Substitutions in a minibinder against Cas4

The target is the CRISPR-associated exonuclease Cas4 from Ferroplasmaceae.

Target sequence: MKDFIWRLRMNYDIKSIKGTDINYYFICKRRAWMSIHTFYIIDKNQFIEHGNFLNNRNRKYGYHGIRIGHNEIDNLEIDTQGNYIVHEFKRGRKALEGDIFQVLHYIELLENEGFKVRYGVLHLLGANKIKIVEKTPELLSKLEKAYENINNLRNDKMPEPVKNYYCSHGCSYAFFCWG

Starting binder sequence: QQELVDQLYESRDYLTSVKQAENQLEVVDFYKKYYEKQKKKNPKKFSKSDAKILKQLEELYDSIEDLKKEFESQ

All structures and binding outcomes here are computed predictions, with no measurements behind them.

Round 1. What happens on changing binder Glu26 to Met, in helix 2?

Prediction: Predicted binding is reduced, so the starting design remains the current lead. Glu26 lies against target Trp33, Lys157 and Met158 and hydrogen bonds to the Met158 backbone. The variant cannot be placed reliably, which suggests that polarity matters here.

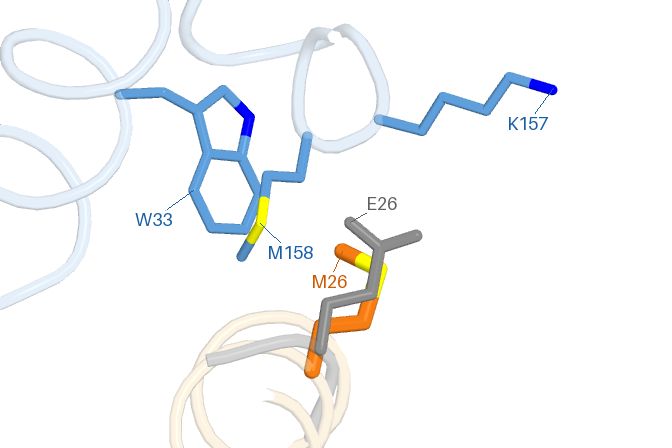
Glu26 to Met, with the old side chain gray, the new one orange, and target Trp33, Lys157 and Met158 blue. These views use one predicted model apiece and draw its polar contacts as dashes; the text goes by what most predictions agree on, which may be fewer bonds.

Round 2. How does changing binder Tyr31 to His, also in helix 2, affect binding?

Prediction: The substitution is predicted to be neutral and is not kept. The smaller ring retains target Phe176 and trades Met34 for Tyr173, which binder Phe30 now also touches. Gains and losses may cancel.

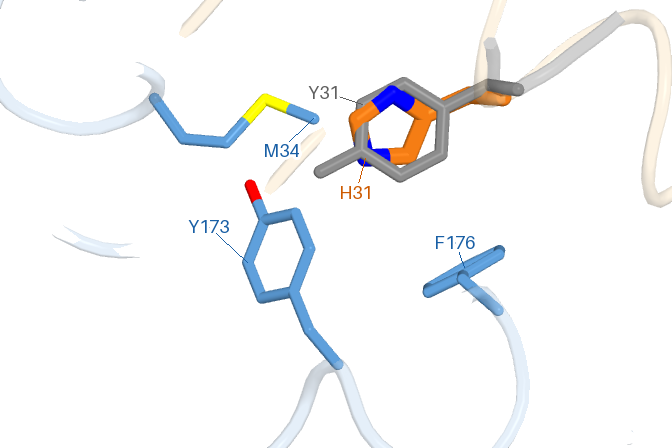
Tyr31 to His beside target Met34, Tyr173 and Phe176.

Round 3. What follows from changing binder Glu10 to Lys and Tyr34 to Phe?

Prediction: Predicted binding is unchanged, and neither is retained. Position 10, in helix 1, loses its faint contact with target Phe39 and Tyr40. In helix 2, either ring at 34 rests on target Phe175 and Phe176, so the hydroxyl appears dispensable.

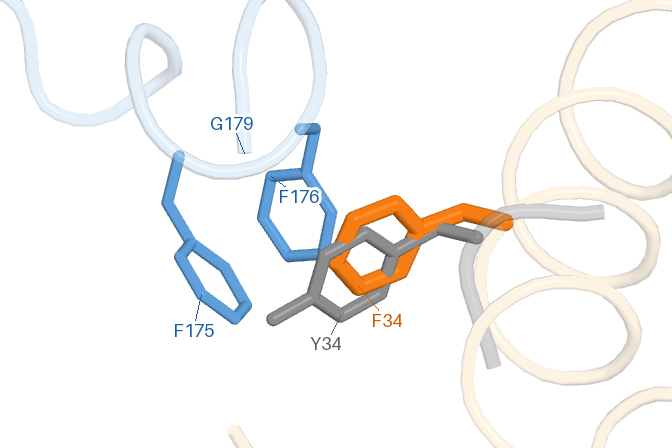
Tyr34 to Phe near target Phe175, Phe176 and Gly179.

Round 4. What is the effect of changing binder Phe30 to Val, in helix 2?

Prediction: The modelled interaction gets stronger, making this the current lead. Valine keeps target Met34 and Met158 but no longer reaches Phe176. Binder Tyr14 gains target Tyr40, while binder Glu26 loses its packing and hydrogen bond with Met158. A compact hydrophobic group may let the helices settle more comfortably.

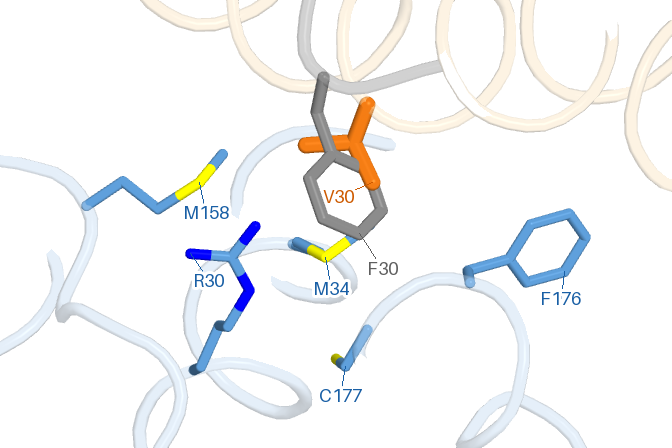
Phe30 to Val among target Met34, Met158 and Phe176.

Round 5. How does the binder fare with Tyr14 to Leu in helix 1 and Gln24 to Lys in helix 2?

Prediction: It is predicted to bind worse, and both are dropped. Leu14 keeps target Tyr40 but exchanges Ile41 for Ile42. Lys24 hydrogen bonds to the target His37 backbone, binder Val27 gains His37, and binder Tyr31 bonds to target Thr38. Losing the aromatic ring or adding a charge may outweigh these gains.

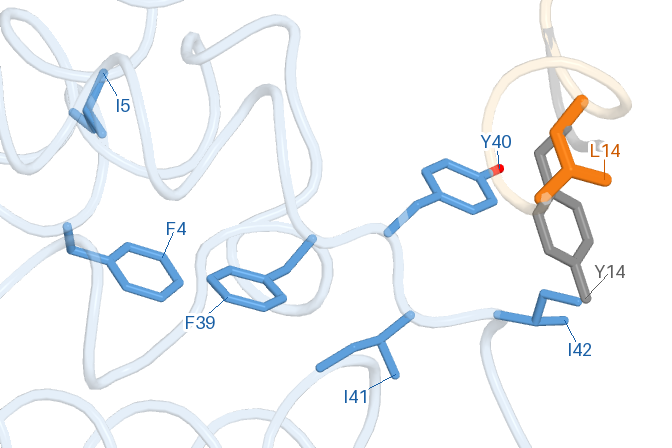
Tyr14 to Leu beside target Phe39, Tyr40, Ile41 and Ile42.

Round 6. What about changing binder Glu10 to Leu and Gln24 to Leu?

Prediction: Predicted binding is improved, and both enter the current lead. Leu10 meets target Tyr40 as glutamate does, Leu24 only grazes target His37, and binder Tyr14 loses Tyr40. Leucine may suit these aromatic surroundings, but the contacts neither explain the gain nor single out either substitution.

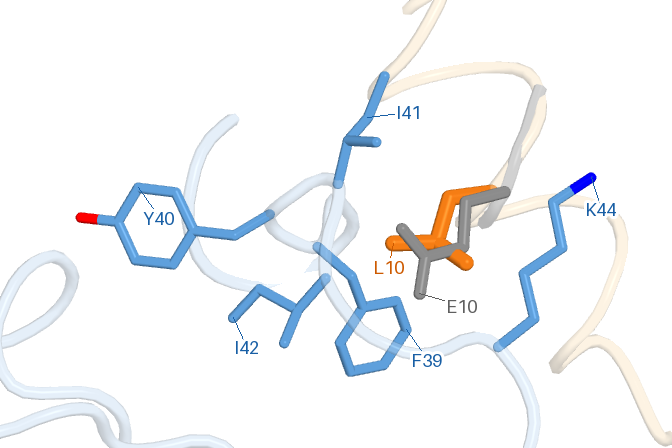
Glu10 to Leu near target Phe39, Tyr40 and Ile41.

Round 7. What results from binder Leu24 to His with Tyr35 to Met, both in helix 2?

Prediction: The modelled interaction gets much weaker, and the pair is discarded. His24 contacts target Thr38, while position 35 loses its light touch on target Phe176. The binder shifts, bringing its Leu4, Val27 and Val30 onto target Tyr173, Thr38 and Phe176, respectively. The cost may lie in binder Gln7 leaving target Tyr40, and binder Val30 and Tyr31 leaving target Met34.

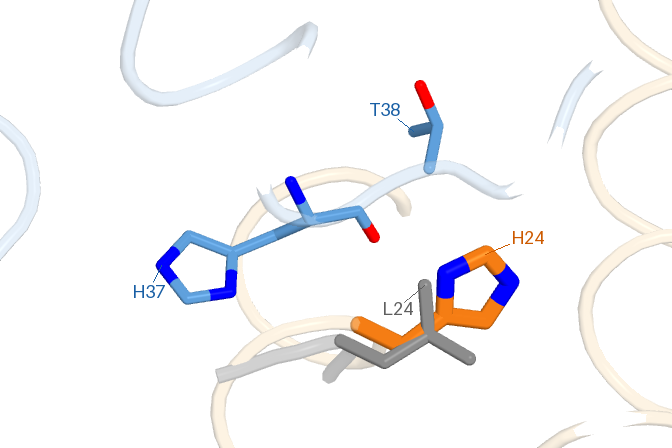
Leu24 to His beside target His37 and Thr38.

Round 8. What does lengthening binder Asn23 to Gln, in helix 2, do?

Prediction: It is predicted to be deleterious, so asparagine stays. Glutamine preserves packing against target Trp33 and His37 and adds hydrogen bonds to His37 and the Arg154 backbone. These contacts do not account for the loss, though a longer side chain may cost more to hold still.

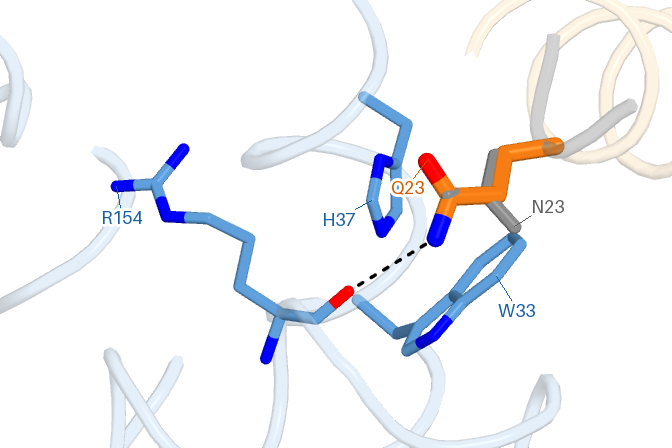
Asn23 to Gln with target Trp33, His37 and Arg154.

Round 9. How do binder Leu4 to Phe, in helix 1, and Glu26 to Asp act together?

Prediction: The modelled interaction stays about the same, and the current lead stands. Either residue at 4 lies on target Phe176. Asp26 keeps target Trp33 but loses Met158, and binder Tyr14 loses target Phe39. A shorter acid at 26 seems tolerable, at least in this pairing.

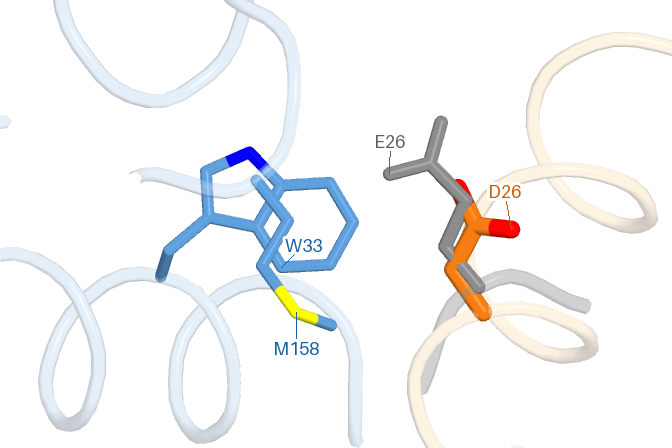
Glu26 to Asp near target Trp33 and Met158.

Round 10. What happens with binder Asn23 to Met plus Val30 to Tyr?

Prediction: Predicted binding is greatly reduced, and neither is kept. In the current lead, Asn23 sits against target Trp33 and His37, and Val30 against target Met34 and Met158. The variant has no dependable placement. Crowding at 30 would fit round 4, but losing the amide at 23 could also contribute.

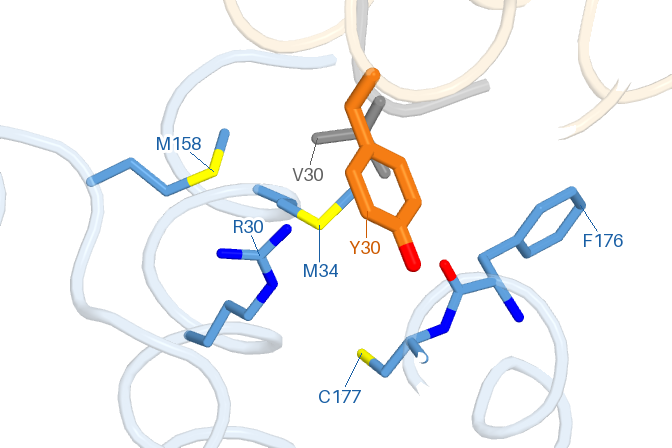
Val30 to Tyr, overlaid on the earlier design's pose, near target Met34, Met158 and Phe176.

Round 11. What comes of pairing binder Tyr31 to His with Lys37 to Arg, further along helix 2?

Prediction: The pair is predicted to be beneficial and joins the current lead. His31 leaves target Met34, keeps Phe176, and both touches and hydrogen bonds to Tyr173. Arg37 maintains lysine's bond to the target Gly179 backbone and also bonds to the Phe176 backbone, as its broad guanidinium group allows. Binder Leu4 gains Tyr173 too. Since His31 alone is neutral in round 2, arginine or the combination may be responsible, although the surrounding sequence has since changed.

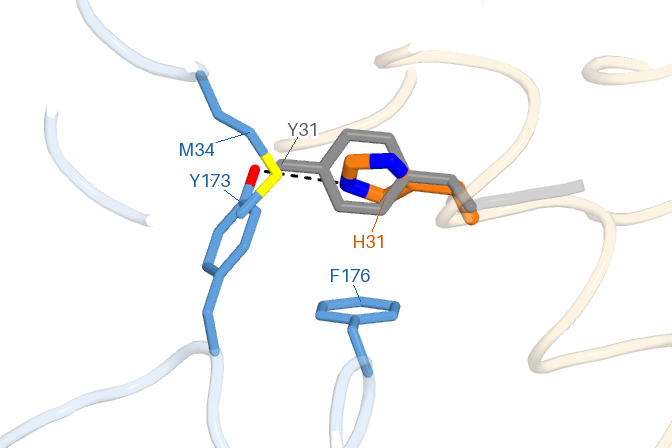
Tyr31 to His among target Met34, Tyr173 and Phe176.

Round 12. How does the binder respond to Tyr14 to Val with Glu26 to Ile?

Prediction: The modelled interaction gets weaker, so both are set aside. Val14 touches target Tyr40 as well as Phe39, and Ile26 reaches target Met158 as well as Trp33. The added packing apparently cannot make up for losing the ring, the acid or both.

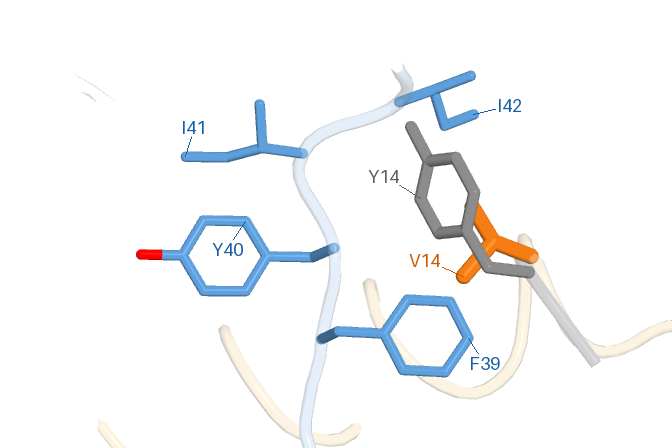
Tyr14 to Val beside target Phe39, Tyr40, Ile41 and Ile42.

Round 13. What is the effect of binder Leu8 to Asn, in helix 1?

Prediction: The variant is predicted to bind far worse and is dropped. Leu8 only brushes target Thr38, and asparagine makes no lasting contact. Yet binder Leu4 loses target Tyr173 and Phe176, and binder Ser11 loses Thr38. Leucine may support the binder's own fold, which polar asparagine, a poor helix former, could unsettle.

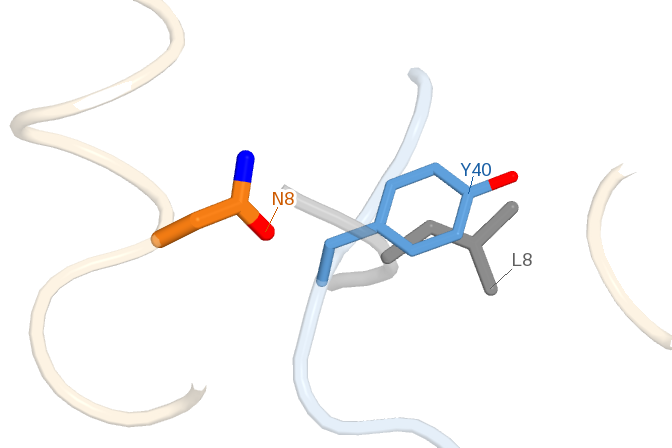
Leu8 to Asn near target Tyr40, with the old binder overlaid on the new pose.

Round 14. What follows from changing binder Glu26 to Phe?

Prediction: Predicted binding is sharply reduced, and glutamate remains. Glu26 rests against target Trp33, whereas the variant finds no convincing arrangement on the target. Alongside the methionine, isoleucine and aspartate results, this suggests a preference for an acid despite the hydrophobic neighbours.

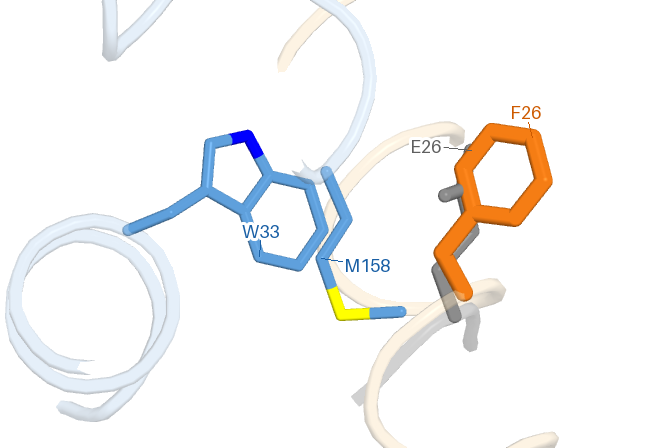
Glu26 to Phe beside target Trp33 and Met158.

Round 15. What about binder Gln1 to Ser, at the N-terminus, with Arg37 to Trp?

Prediction: The pair is predicted to be strongly deleterious and is not retained. Position 1 loses a glancing contact with target Phe176. Trp37 leans on target Phe175, giving up the backbone hydrogen bonds to Phe176 and Gly179. The binder moves: its Val30 gains target Tyr173, its Leu4 loses Tyr173 and Phe176, and its Ser11 loses target Thr38. Losing the arginine anchor is a plausible cause, though not isolated.

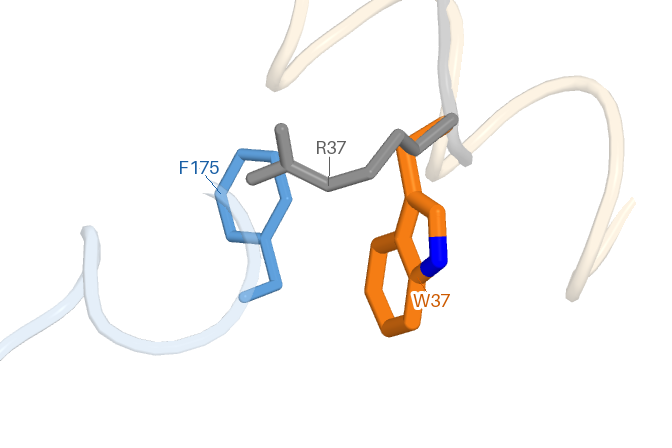
Arg37 to Trp near target Phe175, with the old binder overlaid on the new pose.

Round 16. How does changing binder Asn23 to His turn out?

Prediction: The design is predicted to bind worse, leaving the current lead in place. Histidine keeps target Trp33 and His37 and hydrogen bonds to the latter, while binder Tyr14 gains target Tyr40. As with glutamine, the contacts leave the loss unexplained, and size may matter more.

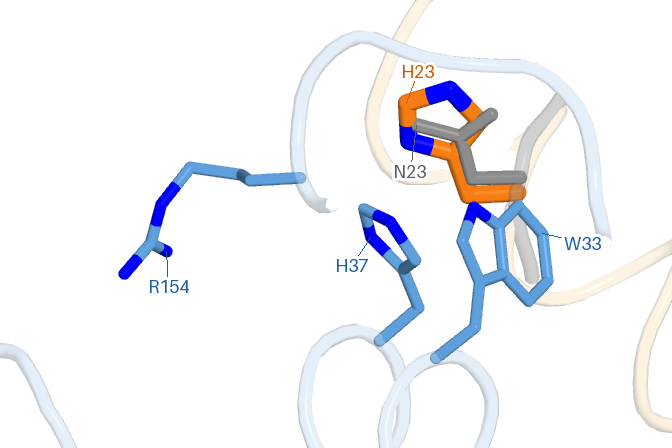
Asn23 to His with target Trp33, His37 and Arg154.

Round 17. What happens with binder Gln7 to Glu and Ser11 to Ala, both in helix 1?

Prediction: Predicted binding is improved, and both are carried forward. Glu7 still lies against target Tyr40 and now hydrogen bonds to it. Ala11 keeps target Thr38 but gives up serine's bond to the Phe39 backbone. Binder Leu10 and Tyr14 also gain contact with Tyr40. A carboxylate is a good hydrogen bond acceptor and alanine favors helices, so either substitution may contribute.

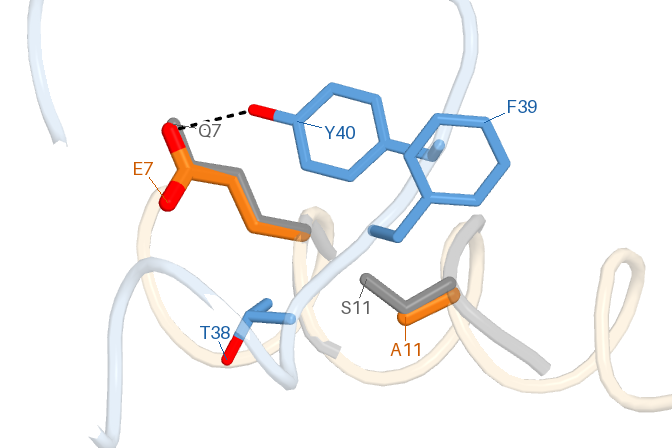
Gln7 to Glu and Ser11 to Ala beside target Thr38, Phe39 and Tyr40.

This design is the best overall and is predicted to bind far better than the start, with a confidently modelled interface. It carries Gln7 to Glu, Glu10 to Leu, Ser11 to Ala, Gln24 to Leu, Phe30 to Val, Tyr31 to His and Lys37 to Arg.

Final binder sequence: QQELVDELYLARDYLTSVKQAENLLEVVDVHKKYYERQKKKNPKKFSKSDAKILKQLEELYDSIEDLKKEFESQ

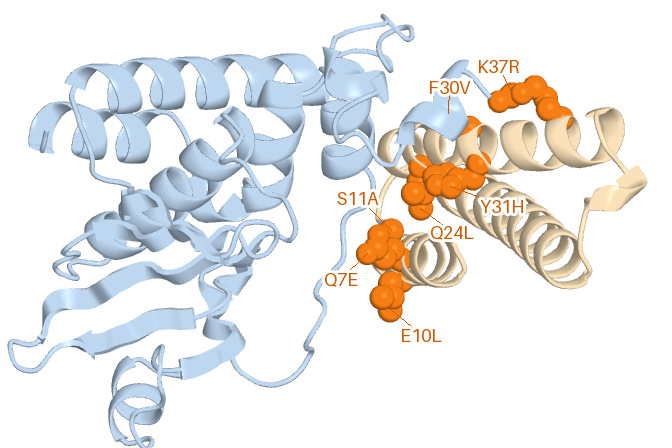
The final complex, with the target pale blue, the binder pale orange and side chains that differ from the start as orange spheres.

On binder helix 1, the predictions favor covering the target loop from Thr38 to Ile41 with an acceptor at 7, a hydrophobic residue at 10, a small one at 11 and probably an aromatic at 14. A hydrophobic side chain at 4 meets target Tyr173 and Phe176.

On helix 2, they favor a short amide at 23 and an acid at 26 beside target Trp33, leucine at 24, and compact hydrophobic residues at 27 and 30 against target Trp33, Met34 and Met158. Binder His31 and an aromatic at 34 engage target Tyr173, Phe175 and Phe176, while binder Arg37 bonds to the target's C-terminal backbone. Several of these preferences rest on paired substitutions, and position 27 on contacts alone.

The predictions disfavor larger residues at 23, hydrophobic ones at 26, aromatics at 30 and probably tryptophan at 37. They also warn against making binder Leu8 polar, even though it hardly meets the target.